Interviewer: The target is a GATA-type domain-containing protein from Sutterellaceae: MNPNVTENLVCPVCKGRLGWNAESEEFLCTACGLAFAVRDGIPDMIAHDAREMTEEELEELRLKEKKAEASAARL

The starting nanobody, numbered sequentially like the target, is: EVQLVESGGGVVQPGGSLRLSCAASGSISSIPLMYWYRQAAGIERELIATISDSRSAKYVDSVKGRFTISRDNSENTMYLQMNSLRAEDTGLYYCAAVAEVRGGILLYWGQGTLVTVSS

This is the structural model for those sequences.
């Protein structure tokens, strides 16, 4: 039994990869346009509680994700 | 692969103090959340403190005013200053972290460091 068991934090709606926004302290799903807050130190991974991102937020985030992917691929 | 390594546990008398450390190593993009848990014999692991990457801290009532969580983001290290220790604080103290890595955002656990408070 390994106490370092790893659990993947994923979007509860699409099961996709999340990003982190340190300024808003939210886990972001670009695919669903949802932001999941941290409540009392625990990620609130419930679709009902999620904030809907604006189209401007989504476009900005998609550009950041494309830039990050290009930088990682260069390595 | 991320690894969390706790240190600083030991034996102290009631009223004493200890400072725990948790160092995270590996290929880490960020660490949104870090936690201290503890587990006494025969009891399920309980969360006692959390700290965000902006250093916003939360505590359970049983440790408020006695324990202080902090973190050094440049070294990916978290600390727990434990003051006014009581016998009921005895247990195995685990570090945990929600970390952003190449494969996603994952929860990692350390192996634990033992704290014994006895007269």
């Amino acid at each position: 039994m390994n106490p370092n068991v790893t659990e993947n934090l994923v979007c509860p709606v699409c099961k996709g990869r999340l990003g982190w926004n340190a300024e808003s302290e939210e886990f972001l799903c670009t695919a669903c346009g949802l932001a999941f807050a941290v409540r009392d130190g625990i990620p609130d991974m419930i679709a009902h509680d999620a904030r809907e991102m604006t189209e401007e937020e989504l476009e900005e985030l998609r550009l950041k994700e494309k830039k990050a992917e290009a930088s990682a691929a260069r390595l | 692969e991320v690894q969390l390594v706790e240190s600083g546990g030991g034996v102290v008398q009631p009223g004493g103090s200890l400072r725990l450390s948790c160092a995270a190593s590996g290929s880490i993009s960020s660490i949104p959340l870090m936690y201290w848990y503890r587990q006494a014999a025969g009891i399920e692991r309980e969360l006692i403190a959390t700290i965000s990457d902006s250093r916003s801290a939360k505590y359970v009532d049983s440790v408020k005013g006695r324990f202080t969580i902090s973190r050094d983001n440049s070294e990916n290290t978290m600390y727990l200053q434990m003051n006014s220790l009581r016998a009921e604080d005895t247990g195995l103290y685990y570090c945990a972290a929600v970390a952003e890595v190449r494969g996603g955002i994952l929860l990692y656990w350390g192996q634990g460091t033992l704290v014994t408070v006895s007269s």

All structures and binding outcomes here are computer predictions, not measurements.

The first candidate carries S56R in CDR2 and V98I in CDR3. Binder Ser56 has no steady contact, while Val98 rests against target Phe27. Would you expect these replacements to destabilise the complex?

Designer: No, it is likely stabilised, and both carry forward. Arg56 forms a salt bridge with target Glu25, and the longer Ile98 reaches target Pro43 as well as Phe27. Charge pairing, fuller hydrophobic packing or both could explain the gain.

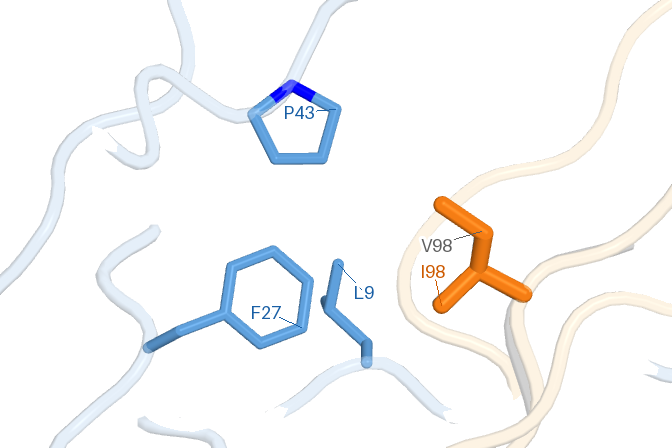
V98I is shown with the old side chain gray, the new one orange, and target Leu9, Phe27 and Pro43 blue. These views use one predicted model apiece and draw its polar contacts as dashes; the text follows the consensus of the predictions, so the two can differ.

Interviewer: Binder Ser52 in CDR2 hydrogen-bonds to target Glu25, and Tyr108 in CDR3 grazes target Asn4 and Val5. S52K with Y108R: keep or toss?

Designer: Toss; predicted binding is far worse. No reliable pose emerges, so contacts cannot explain the drop. Lysine may be too long for the serine's place, but either replacement could be responsible.

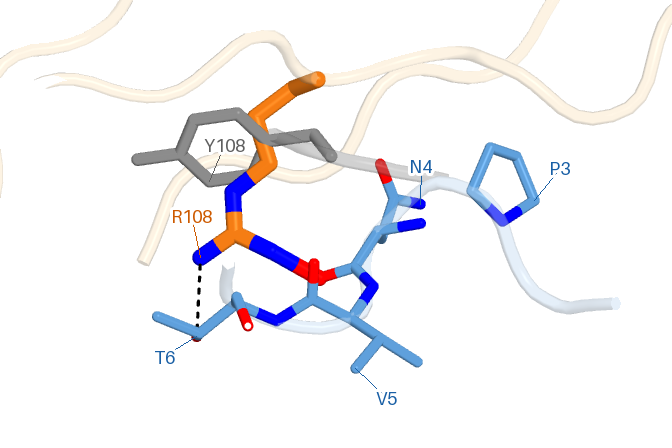
Y108R is shown with target Pro3, Asn4, Val5 and Thr6.

Interviewer: Binder Tyr35 in CDR1 lies against target Gly41 and hydrogen-bonds to its backbone, while Lys58 in CDR2 touches target Asp40. Do Y35Q and K58A make a better binder?

Designer: No, a worse one is predicted. Gln35 keeps the hydrogen bond without the packing, and Ala58 still touches target Asp40. The cost may come from reduced contact area or from removing a positive charge beside that acid.

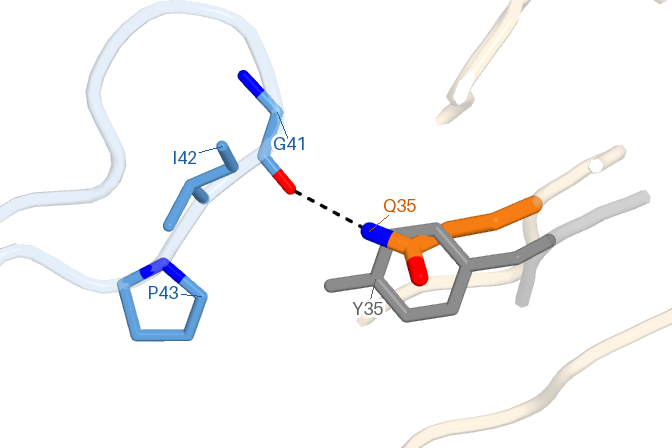
Y35Q is shown with target Gly41, Ile42 and Pro43.

Interviewer: Y35T changes that same tyrosine, and S54V replaces a CDR2 serine that hydrogen-bonds to target Glu25. How does affinity compare with the best design so far?

Designer: It is predicted to fall far short. Thr35 only brushes target Gly41, and Val54 meets target Ala22. The binder shifts, gaining contacts with target Asp40 and Glu23 while its Leu33 leaves target Phe27 and Pro43. Losing that hydrophobic packing may outweigh the gains.

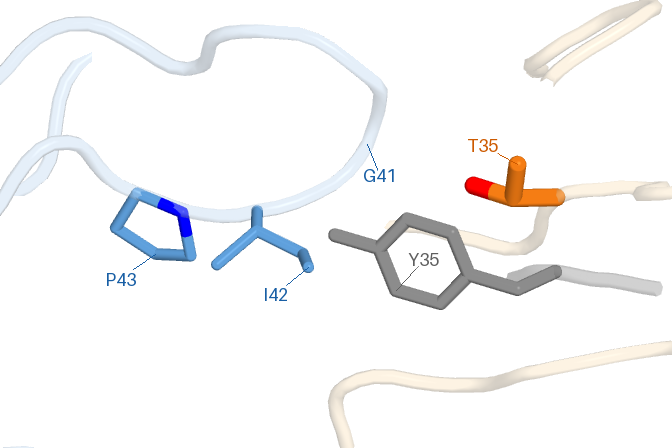
Y35T is shown with target Gly41, Ile42 and Pro43.

Interviewer: Binder Asp53 in CDR2 touches and hydrogen-bonds to target Trp20, while Ile98 sits against target Phe27 and Pro43. Characterise the effect of D53W with I98F.

Designer: Neutral: predicted binding is about the same, and neither is kept. Trp53 contacts target Ala22 instead, and Phe98 trades target Phe27 for Leu9. The bond from binder Ser52 to target Glu25 gives way to one from binder Ser54's backbone. These exchanges may roughly cancel.

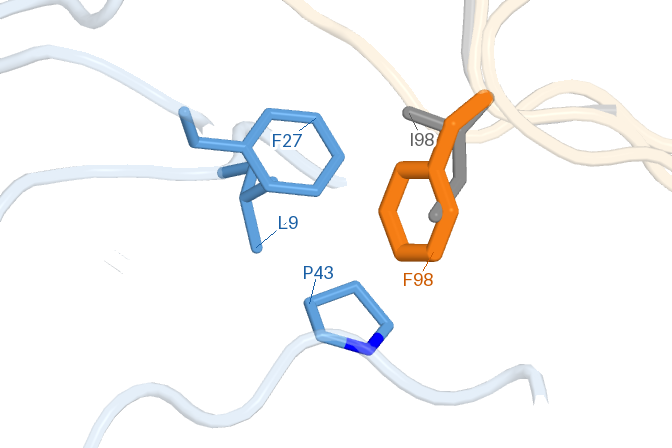
I98F is shown with target Leu9, Phe27 and Pro43.

Interviewer: In CDR3, Gly103 has no steady contact, while Ile105 pairs backbones with target Leu9 and touches target Leu9, Leu18, Gly19 and Phe27. Should G103S with I105M bind worse than the best design so far?

Designer: No, it is expected to bind better, and both carry forward. Met105 keeps the backbone bond and exchanges target Leu18 for Trp20. Ser103 grazes target Arg17, which gains a salt bridge with binder Glu100, and binder Ile98 reaches target Leu9. Flexible methionine may fit the hydrophobic patch better, or serine may steady the loop.

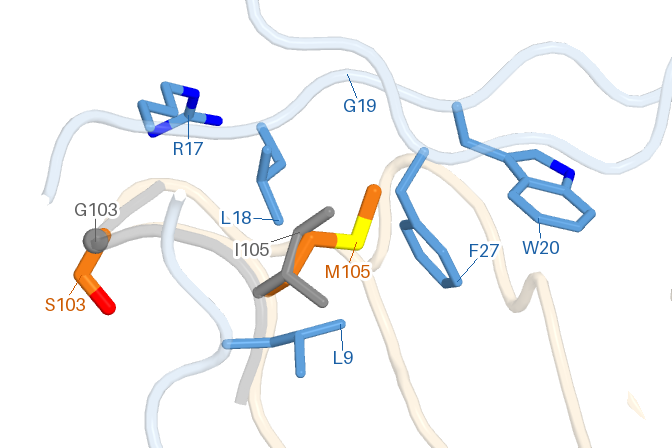
I105M and G103S are shown with target Leu9, Arg17, Leu18, Gly19, Trp20 and Phe27.

Interviewer: Binder Pro32 in CDR1 nestles against target Trp20 and Phe27. Leu107 in CDR3 touches target Glu7 and pairs with its backbone. Would you expect P32Y with L107N to destabilise the complex?

Designer: Yes, likely severely, and there is no dependable pose to inspect. Tyrosine might crowd the two aromatic rings, or asparagine might support the backbone pairing less well than leucine.

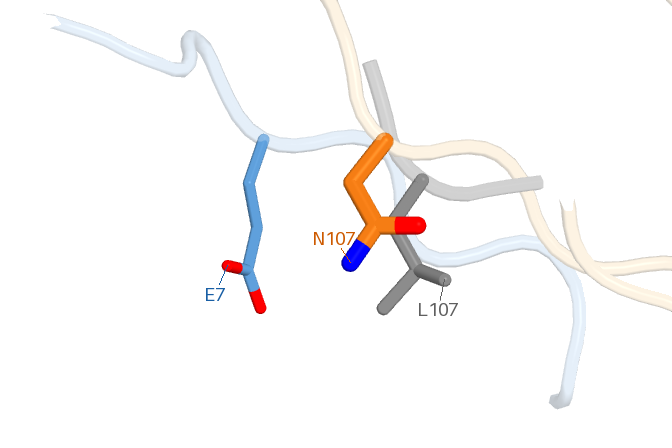
L107N is shown with target Glu7.

Interviewer: Binder Ile98 now contacts target Leu9, Phe27 and Pro43, and Leu106 in CDR3 lies against target Thr6 and Asn8. I98F with L106R: keep or toss?

Designer: Toss; modelled binding worsens. Arg106 hydrogen-bonds to target Asn8 but leaves Thr6, Phe98 loses target Phe27, and binder Met105 loses target Gly19. Since Phe98 also appears in a neutral candidate, arginine is the likelier burden, though it is not isolated.

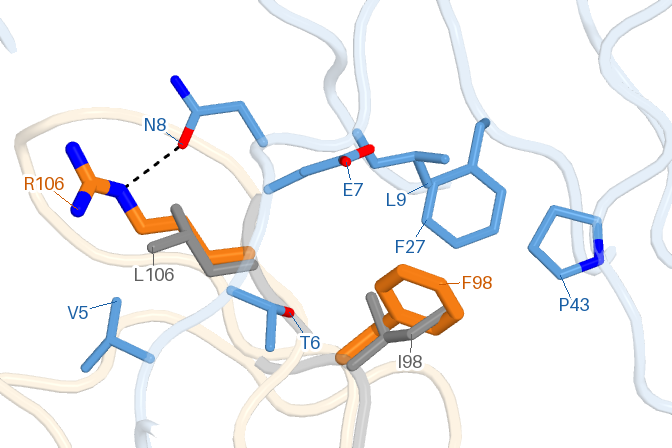
L106R and I98F are shown with target Thr6, Asn8, Leu9, Phe27 and Pro43.

Interviewer: Binder Ser54 now hydrogen-bonds to the backbone of target Ala22, and Lys58 touches target Asp40. Do S54L and K58H make a better binder?

Designer: Yes, by prediction, and both join the best design so far. Leu54 lies against target Ala22 and Glu23, while His58 stays on target Asp40. Leucine's larger nonpolar surface may more than repay the lost hydrogen bond, although histidine could contribute.

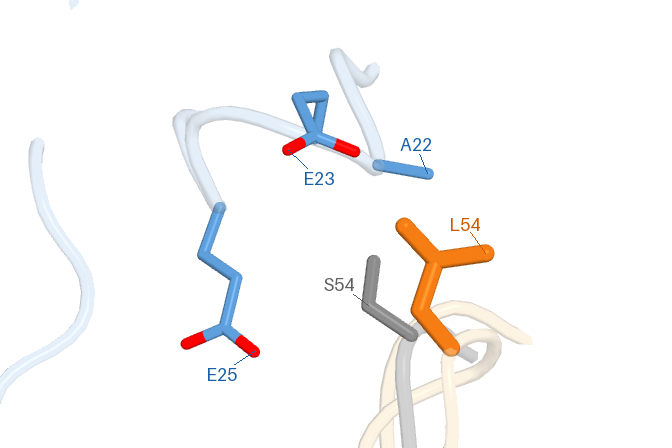
S54L is shown with target Ala22, Glu23 and Glu25.

Interviewer: L54D replaces that leucine on target Ala22 and Glu23, and Y108R replaces a tyrosine now resting on target Asn2 and Val5. How does this candidate compare in affinity?

Designer: Its computed affinity falls short of the best design so far. Asp54 scarcely reaches target Ala22, and Arg108 moves to target Thr6. Aspartate gives up packing and brings negative charge near target Glu23 and Glu25, a plausible cost, though arginine may share the blame.

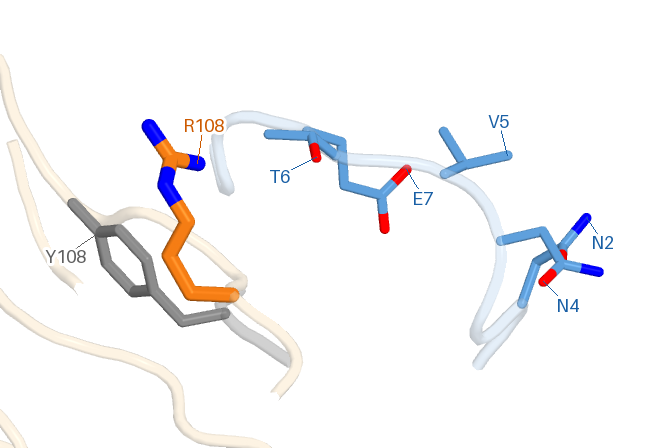
Y108R is shown with target Asn2, Asn4, Val5, Thr6 and Glu7.

Interviewer: Binder Arg56 forms salt bridges with target Glu23 and Glu25 and bonds to the Glu23 backbone. Binder Tyr108 contacts target Asn2 and Val5. Characterise the effect of R56N with Y108P.

Designer: Strongly unfavourable: predicted binding suffers greatly, with no trustworthy pose. Asparagine cannot form salt bridges, and proline may distort the binder's backbone next to where it pairs with the target.

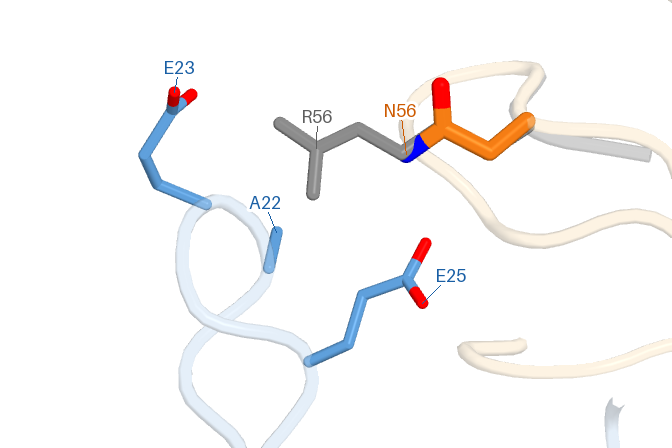
R56N, laid onto the earlier design's pose, is shown with target Ala22, Glu23 and Glu25.

Interviewer: Binder Thr50 in CDR2 rests on target Gly41, and Ser103 skims target Arg17. Should T50I with S103T bind worse than the best design so far?

Designer: Yes, it is expected to bind worse. Both new residues keep those contacts, while binder Met105 loses target Gly19. So small a change does not clearly explain the result.

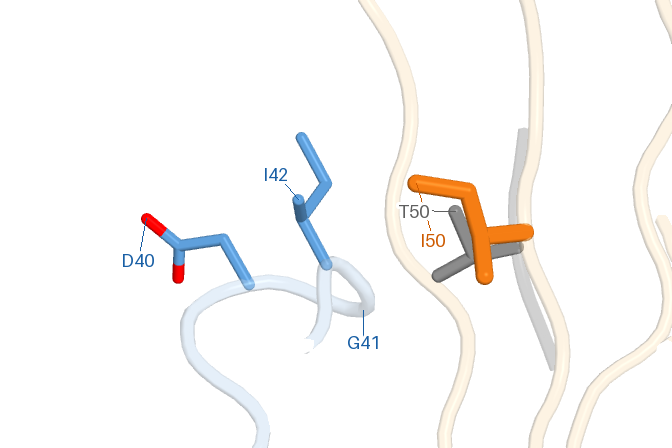
T50I is shown with target Asp40, Gly41 and Ile42.

Interviewer: P32V replaces the proline against target Trp20 and Phe27, and R56Y the arginine paired with target Glu23 and Glu25. Would you expect them to destabilise the complex?

Designer: Yes, it is likely much less stable. Val32 still touches both rings, but Tyr56 merely leans on target Glu25, and binder Leu33 and Met105 lose some packing. The missing salt bridges are a probable cause, though losing proline may also loosen CDR1.

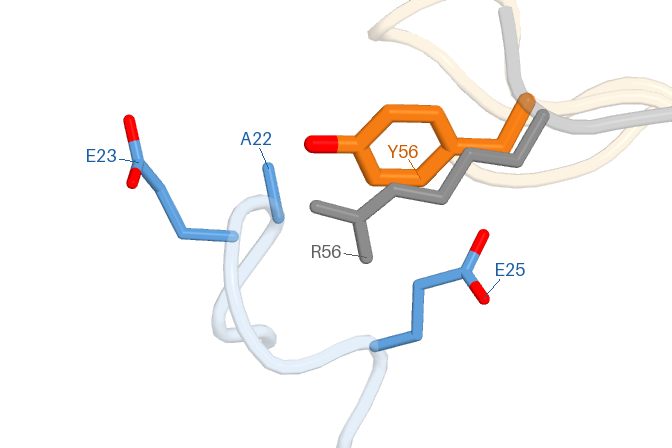
R56Y is shown with target Ala22, Glu23 and Glu25.

Interviewer: Binder Gly104 in CDR3 grazes target Arg17, and Tyr108 sits on target Asn2 and Val5. G104N with Y108F: keep or toss?

Designer: Either; predicted binding hardly changes, so the best design so far stands. Asn104 still grazes target Arg17, Phe108 has no steady contact, and binder Val101 and Arg102 lose their backbone bonds to target Arg17. Those lost contacts may contribute little.

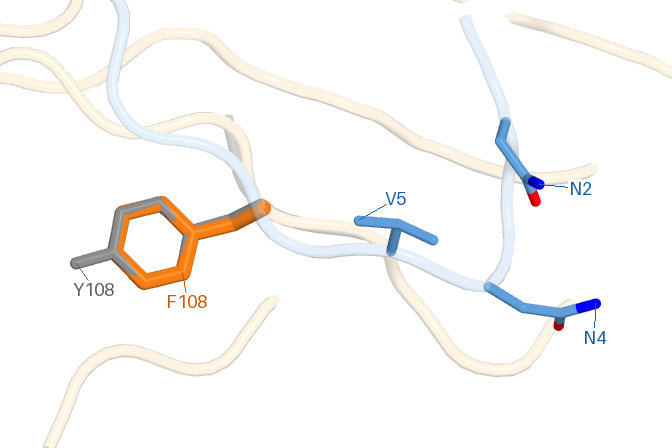
Y108F is shown with target Asn2, Asn4 and Val5.

Interviewer: Binder Ser29 in CDR1 has no lasting contact, and His58 touches target Asp40. Do S29D and H58K make a better binder?

Designer: No, it is predicted to be much the same, and neither is kept. Asp29 only brushes target Arg17, and Lys58 holds the contact with target Asp40. That lysine is tolerated suggests Leu54 accounts for more of the earlier gain than His58.

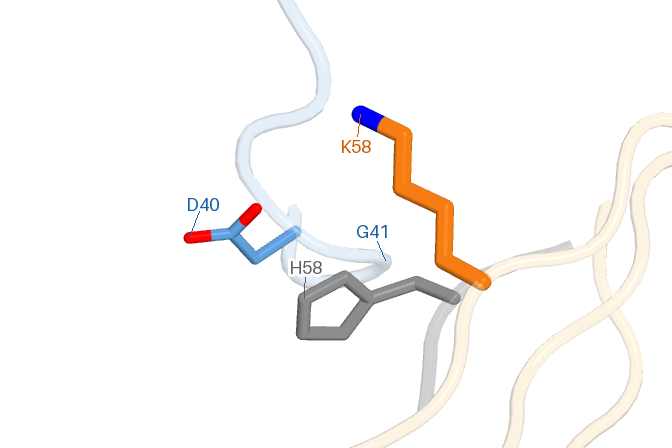
H58K is shown with target Asp40 and Gly41.

Interviewer: Binder Tyr35 bonds to the backbone of target Gly41, and Ile98 touches target Leu9, Phe27 and Pro43. How does Y35S with I98V compare with the best design so far?

Designer: It matches closely in predicted affinity and is not carried forward. Ser35 hardly reaches target Gly41, and Val98 retains only target Phe27. Binder Thr50 and His58 gain hydrogen bonds to the backbones of target Gly41 and Asp40, respectively, which may compensate. Tyr35 thus appears replaceable in some settings.

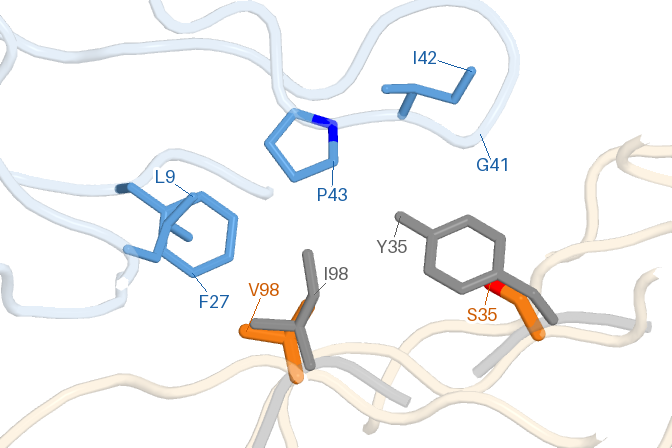
I98V and Y35S are shown with target Leu9, Phe27, Gly41, Ile42 and Pro43.

Interviewer: R56N replaces the arginine bridging target Glu23 and Glu25, and G104E the glycine skimming target Arg17. Characterise their effect on binding.

Designer: Unfavourable: modelled binding suffers. Asn56 hydrogen-bonds to target Glu25, Glu104 brushes target Asn8, and the CDR3 backbone bonds to target Arg17 disappear. Those bonds also vanish in a neutral candidate, so the lost salt bridges seem the better explanation.

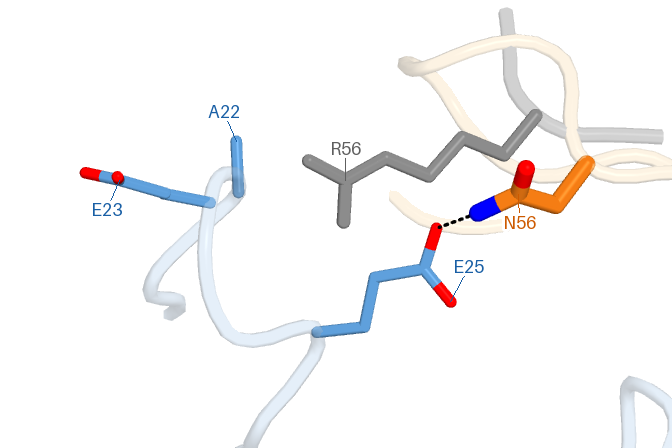
R56N is shown with target Ala22, Glu23 and Glu25.

Interviewer: Binder Leu33 in CDR1 sits among target Trp20, Phe27, Val38 and Pro43, while binder Tyr35 bonds to target Gly41. Should L33Y with Y35N bind worse than the best design so far?

Designer: Yes, far worse by prediction. Tyr33 loses target Phe27 and Pro43 and hydrogen-bonds to target Glu25, which loses its bond to binder Ser52. Asn35 only grazes target Gly41. Since serine can be tolerated at position 35, a poor fit of the bulky, polar-tipped Tyr33 is the likelier cause.

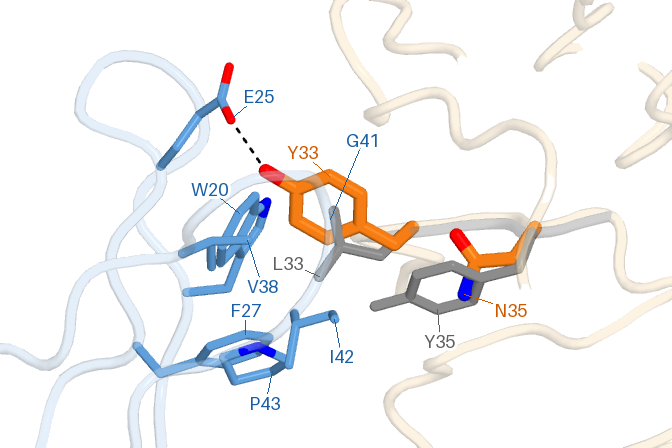
L33Y and Y35N are shown with target Trp20, Glu25, Phe27, Val38, Gly41 and Pro43.

Interviewer: I98V shortens the residue on target Leu9, Phe27 and Pro43, and Y108E replaces the ring on target Asn2 and Val5. Would you expect them to destabilise the complex?

Designer: No, stability likely stays about the same, and neither is kept. Val98 touches only target Phe27, while Glu108 hydrogen-bonds to target Thr6, and binder Arg45 and Trp109 gain contacts with target Asn4. These may offset a modest loss of packing.

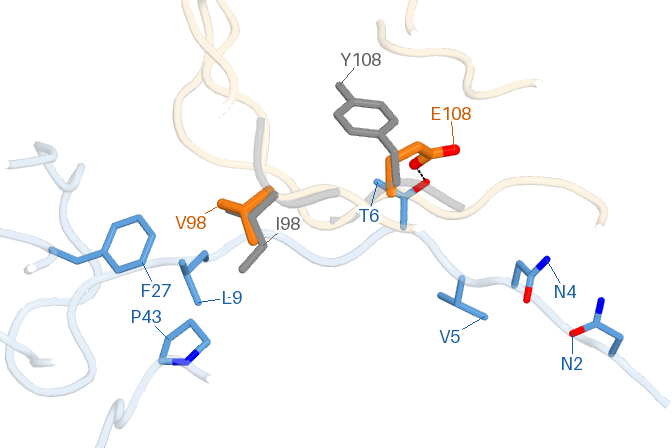
I98V and Y108E are shown with target Asn2, Asn4, Val5, Thr6, Leu9, Phe27 and Pro43.

Interviewer: Which design is best overall?

Designer: The one carrying S54L, S56R, K58H, V98I, G103S and I105M, which is predicted to bind far better than the start: EVQLVESGGGVVQPGGSLRLSCAASGSISSIPLMYWYRQAAGIERELIATISDLRRAHYVDSVKGRFTISRDNSENTMYLQMNSLRAEDTGLYYCAAIAEVRSGMLLYWGQGTLVTVSS

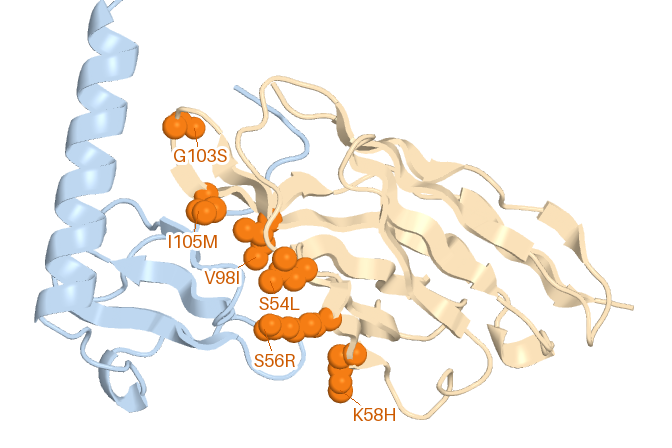
The whole final complex is shown with the target pale blue, the binder pale orange and the side chains that differ from the start as orange spheres.

Interviewer: What does this target want from a binder?

Designer: The predictions favour medium-sized nonpolar side chains against the patch formed by target Leu9, Trp20, Phe27, Val38 and Pro43. Binder Pro32, Leu33, Ile98 and Met105 supply them, with valine tolerated at 98. Near target Glu23 and Glu25, they favour a positive Arg56, a small hydrogen-bonding Ser52 and a packing Leu54 on the binder. Binder residues 105, 107 and 109 pair backbones with the target's N-terminal stretch, so that segment's shape is probably worth preserving.

Binder position 58 accepts histidine or lysine, and 108 accepts tyrosine, phenylalanine or glutamate. Tyrosine remains the safer choice at 35, although serine can serve. Because the replacements come in pairs, individual blame is an inference, but the predictions disfavour candidates that remove Arg56, put bulky residues at 32, 33 or 52, place an acid at 54, or bring arginine to 106, asparagine to 107, or arginine or proline to 108.